Biochemist: The target is a bacterial phosphatidylinositol kinase: MNRKGKVFFNGTPAGVIEQNDDGYIFAYDKEYLEDKSSKPISLTLPMRDEPYTSKTIFPFFDGLIPEGWLLDIATNNWKLNPRDRMGLLLAVCGDCIGAVHIEEIKA

The starting nanobody is: QLQLVESGGGLVQAGGSLRLSCTASGSSDAYGWFRQGPGKEREFVASINLITGRIYYVDSVKGRFTISRDNAKNTLYLQMNSLKSEDTAVYYCAAVTFEGGRLKFHWGKGTRVTVSS

Structural biologist: Every structure and binding outcome here is a computational prediction, not a measurement.

Biochemist: Numbering each chain sequentially, what do the nanobody edits S47W, T52H, F98L and L103W do?

Structural biologist: Together they are predicted to be very harmful. Originally, binder Ser47 touches target Trp69, binder Thr52 hydrogen-bonds to target Asp72, and binder Phe98 and Leu103 lie against target Trp78. The edited nanobody cannot be placed reliably, and no single edit can be blamed.

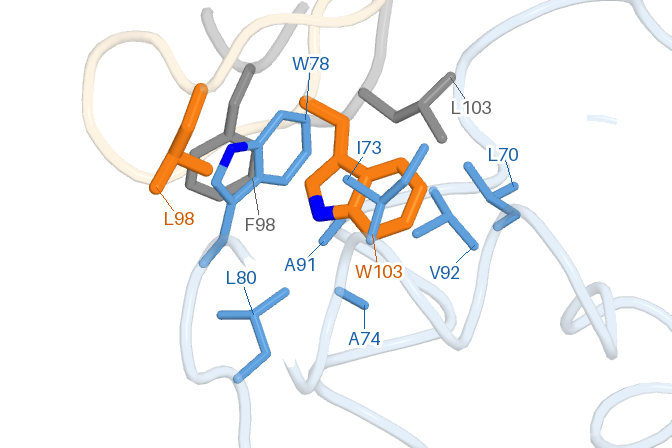
L103W and F98L near target Trp78, Leu80 and Val92, with old side chains gray, new ones orange and target residues blue. The close-ups each come from a single predicted structure, whose polar contacts are dashed; the discussion ignores those that don't recur across predictions.

Biochemist: What about L103Y alone?

Structural biologist: It scores far below the start, with no dependable pose. Binder Leu103 nestles against target Trp78 and Val92 and makes a backbone hydrogen bond with target Ala91. A rigid aromatic ring probably fits poorly there.

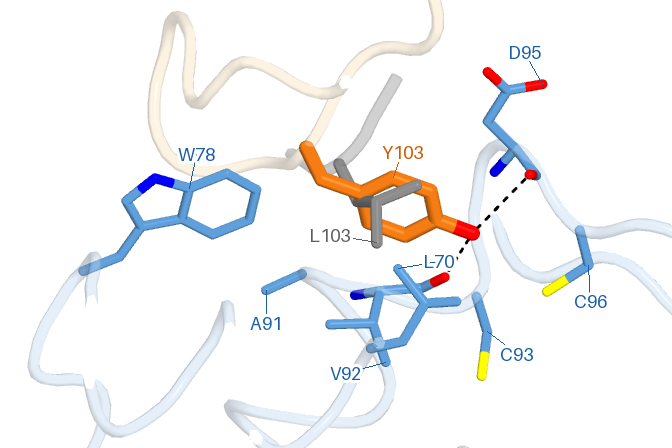
L103Y beside target Trp78, Ala91 and Val92.

Biochemist: And Y56M, V96M, R102Y and F105W together?

Structural biologist: Predicted affinity is higher, so this becomes the working design. Where binder Arg102 only grazed the surface, Tyr102 rests on target Leu90 and hydrogen-bonds to target Glu104. Binder Met96 keeps valine's partners, target Trp69 and Trp78, while binder Trp105 adds a hydrogen bond to target Asp95's backbone. Binder Met56 gives up target Gly68, and binder Thr52 loses its hydrogen bond. The gain belongs to the group.

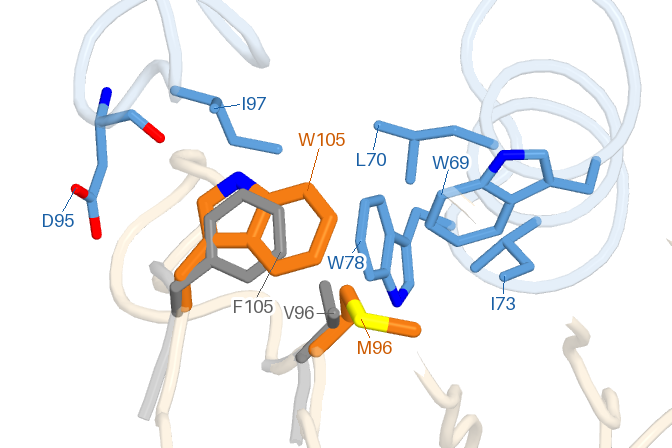
F105W and V96M among target Trp69, Trp78 and Asp95.

Biochemist: How does L103W fare on that background?

Structural biologist: It is much less likely to bind, by the model. Leucine's fit against target Leu70, Trp78 and Val92 gives way to no reliable pose. As with tyrosine, the ring may be too bulky.

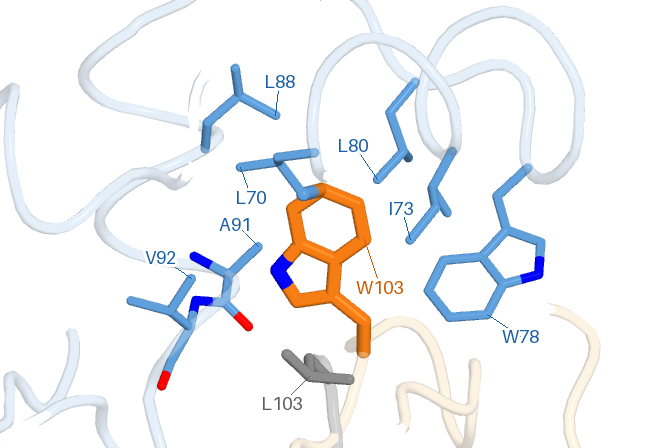
L103W near target Leu70, Trp78 and Val92.

Biochemist: What happens with M56Y and L103M?

Structural biologist: The pair is predicted to be helpful and joins the working design. Binder Tyr56 regains target Gly68, and binder Thr52 again hydrogen-bonds to target Asp72. Binder Met103 keeps leucine's contacts; its flexible, unbranched chain plausibly suits that hydrophobic patch, though either edit could supply the gain.

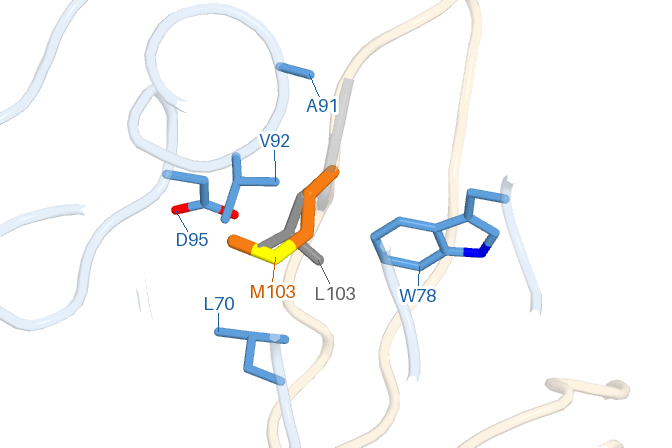
L103M with target Leu70, Trp78 and Val92.

Biochemist: And reversing an earlier edit with W105F?

Structural biologist: That scores above the working design and is carried forward. Binder Phe105 still lies against target Trp69 and Asp95 and keeps its backbone hydrogen bond, but lacks tryptophan's extra hydrogen bond and contact with target Ile97. Binder Arg54 now presses against target Asp72. The contacts don't clearly explain the improvement.

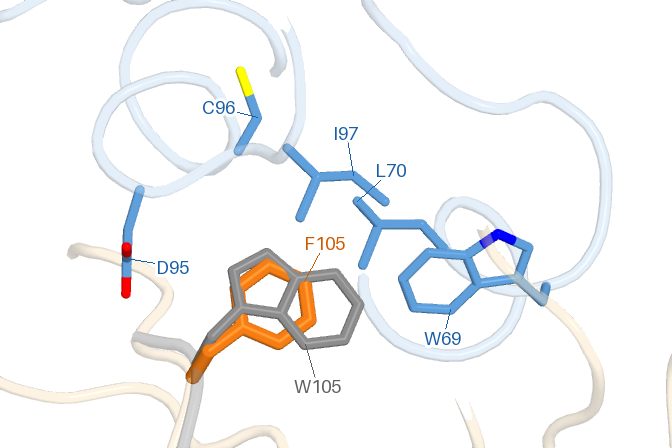
W105F beside target Trp69, Asp95 and Ile97.

Biochemist: What do A30L and Y56N do?

Structural biologist: Predicted affinity is much lower. Binder Leu30 reaches target Trp69 as well as alanine's partner, target Ile73, while binder Asn56 loses target Gly68 and Asp72. Binder Met96 also leaves target Trp78, suggesting that the larger leucine disturbs nearby packing.

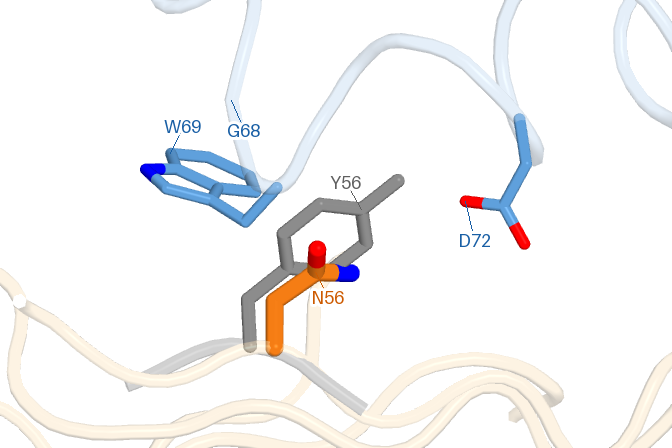
Y56N near target Gly68, Trp69 and Asp72.

Biochemist: How about Y31M, I55T, M96V and Y102R?

Structural biologist: This candidate scores far below the working design. Binder positions 31 and 55 make no lasting target contact before or after, and binder Val96 retains both target tryptophans. Binder Arg102 loses tyrosine's hold on target Leu90 and Glu104, one possible cause. New hydrogen bonds from binder Asp29 to target Asn77 and Trp78 do not compensate.

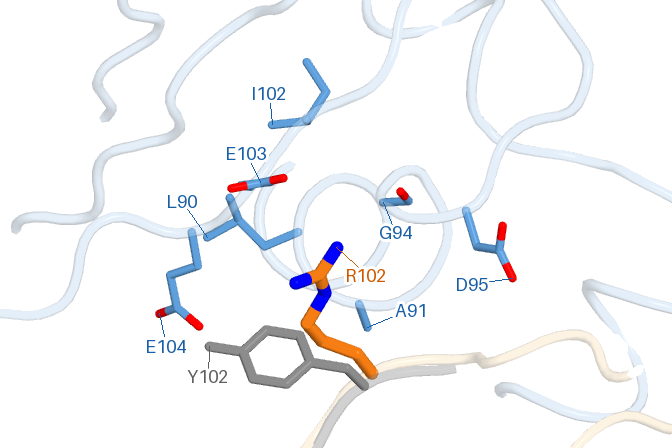
Y102R with target Leu90, Ala91 and Glu104.

Biochemist: And R54T, M96V, Y102R and M103L?

Structural biologist: They are predicted to be very harmful. Binder Val96 keeps methionine's contacts, but binder Thr54 loses the salt bridge to target Asp72, binder Arg102 loses the bond to target Glu104, and binder Leu103 misses target Leu70. Their costs cannot be separated.

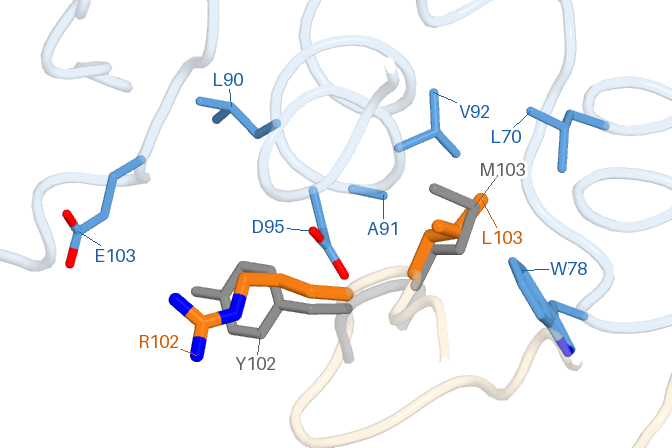
M103L and Y102R among target Leu70, Trp78 and Leu90.

Biochemist: What comes of Y56H, F98W, Y102W and K104D?

Structural biologist: Binding is much less likely, by the model. Binder His56 and Trp98 keep their predecessors' partners, but binder Trp102 loses target Leu90 and Glu104. Binder Asp104 also puts a negative charge near target Asp95, which lysine only brushed, so repulsion may contribute.

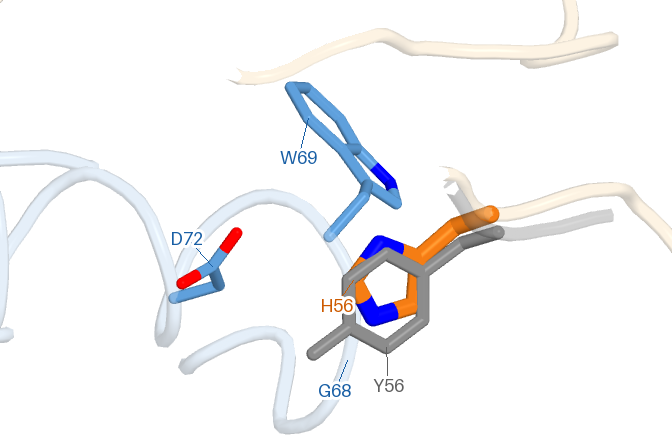
Y56H beside target Gly68, Trp69 and Asp72.

Biochemist: What about Y102A with F105H?

Structural biologist: Predicted affinity is far lower. Binder Ala102 cannot reach target Leu90 or Glu104, and binder His105 leaves target Trp69 despite adding a hydrogen bond to target Asp95. Lost aromatic packing at either position could be responsible.

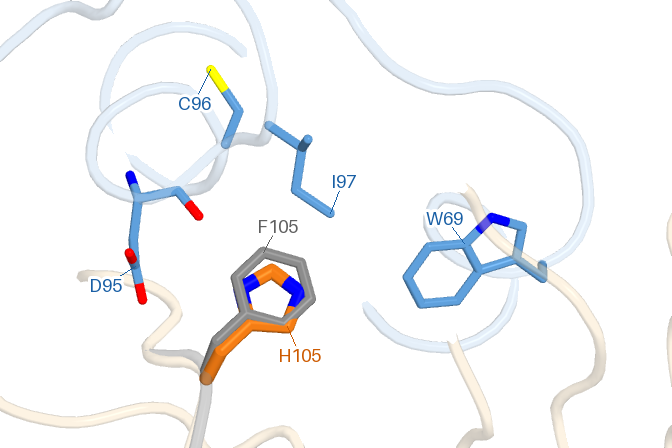
F105H near target Trp69 and Asp95.

Biochemist: And Y56N by itself?

Structural biologist: It is predicted to be harmless, though no better, so the working design stays. Binder Asn56 keeps target Trp69 while losing target Gly68 and Asp72. This points to A30L, alone or in combination, as the problem in the earlier pair.

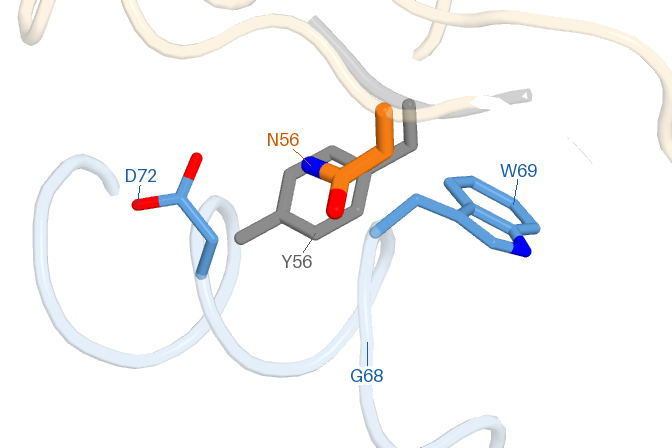
Y56N with target Gly68, Trp69 and Asp72.

Biochemist: How does G101I do?

Structural biologist: It scores far below the working design. Both residues merely skim target Ala91, and isoleucine also grazes target Glu104, which explains little. Glycine may permit a loop shape that isoleucine resists; binder Met96 does lose target Trp78.

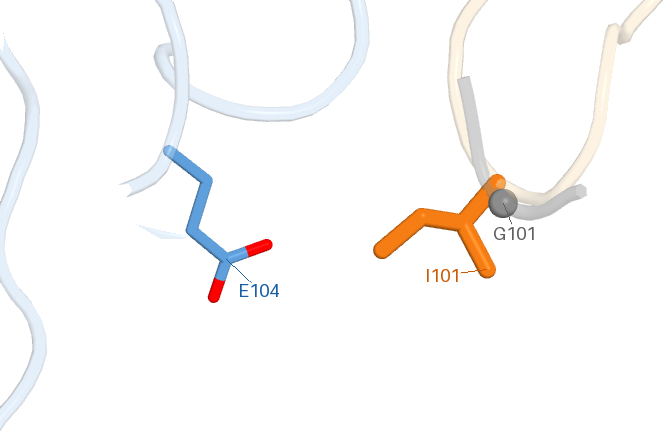
G101I beside target Glu104.

Biochemist: What of R54T, F98I, Y102R and M103I?

Structural biologist: This candidate is far less likely to bind, by the model. Binder Ile103 preserves methionine's contacts, but binder Ile98 loses target Leu80. The salt bridge to target Asp72 and hydrogen bond to target Glu104 also disappear, leaving several possible causes.

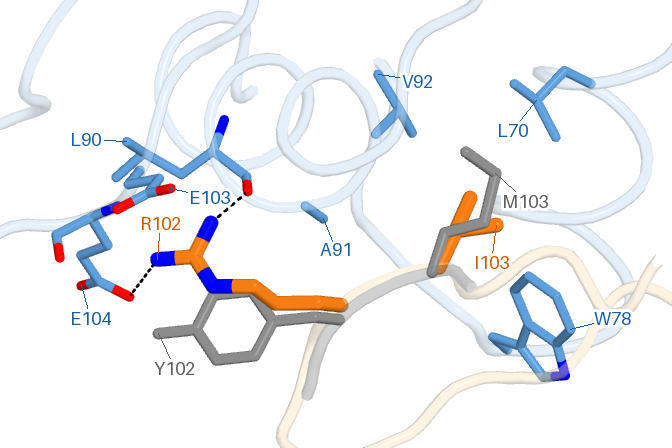
M103I and Y102R near target Trp78, Leu90 and Glu104.

Biochemist: And R54N?

Structural biologist: Predicted affinity is about the same, and the edit is not kept. Binder Asn54 replaces the salt bridge to target Asp72 with a hydrogen bond, so a neutral polar partner seems sufficient.

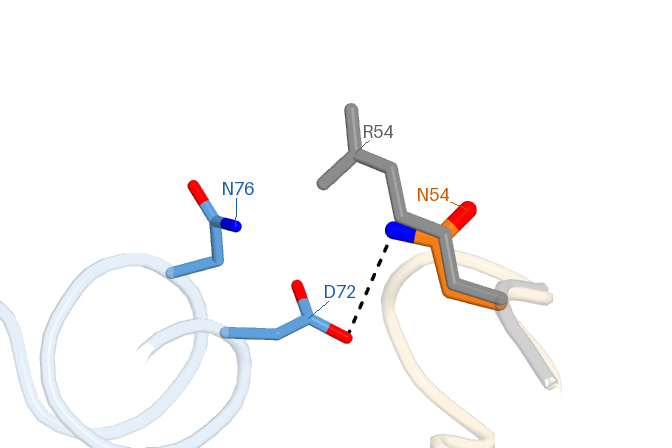
R54N with target Asp72 and Asn76.

Biochemist: What does D29K do?

Structural biologist: It scores about level with the working design, which stands. Either side chain only brushes target Asn77, probably why reversing the charge matters little.

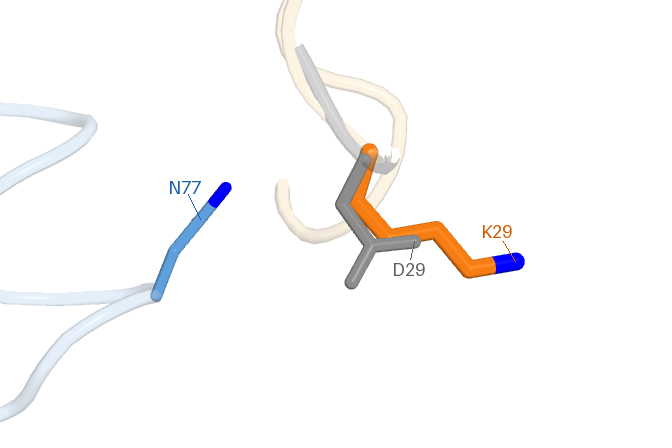
D29K beside target Asn77.

Biochemist: How about Y56T?

Structural biologist: It is predicted to be harmful. Binder Thr56 keeps only target Trp69, but so does the tolerated asparagine. Here binder Thr52 also loses its hydrogen bond to target Asp72, which may account for the difference.

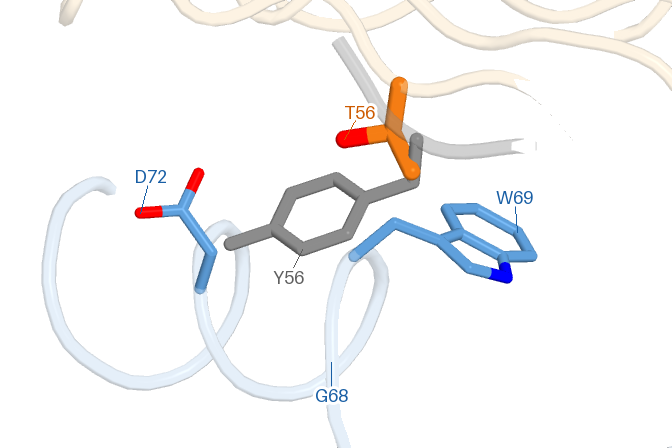
Y56T near target Gly68, Trp69 and Asp72.

Biochemist: Which candidate is best overall?

Structural biologist: The working design reached with W105F, whose predicted affinity is far higher than the start's. Its net edits are V96M, R102Y and L103M: QLQLVESGGGLVQAGGSLRLSCTASGSSDAYGWFRQGPGKEREFVASINLITGRIYYVDSVKGRFTISRDNAKNTLYLQMNSLKSEDTAVYYCAAMTFEGGYMKFHWGKGTRVTVSS

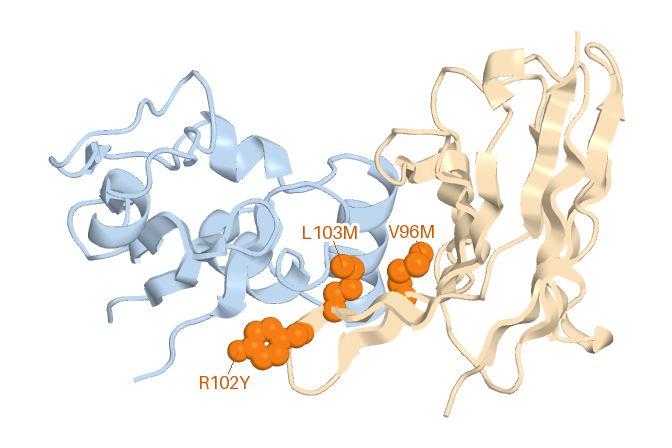
The final complex, with the target pale blue, the binder pale orange and side chains differing from the start as orange spheres.

Biochemist: So what does this target want from a binder?

Structural biologist: The predictions favor hydrophobic cover for target Trp69 and Trp78, supplied by binder Phe34, Phe44, Tyr56, Met96, Phe98, Met103 and Phe105. Binder position 103 suits a nonaromatic hydrophobic chain, with its backbone bonded to target Ala91. At binder position 102 they favor tyrosine, offering a ring to target Leu90 and a hydrogen bond to target Glu104, although its contribution is never isolated. Target Asp72 takes polar partners: binder Asn49, Thr52 and either arginine or asparagine at 54.

In the binder, the predictions disfavor tyrosine or tryptophan at 103, isoleucine replacing Gly101, threonine at 56 and probably leucine at 30, and they prefer phenylalanine to tryptophan at 105. More tentatively, they argue against a negative charge beside target Asp95.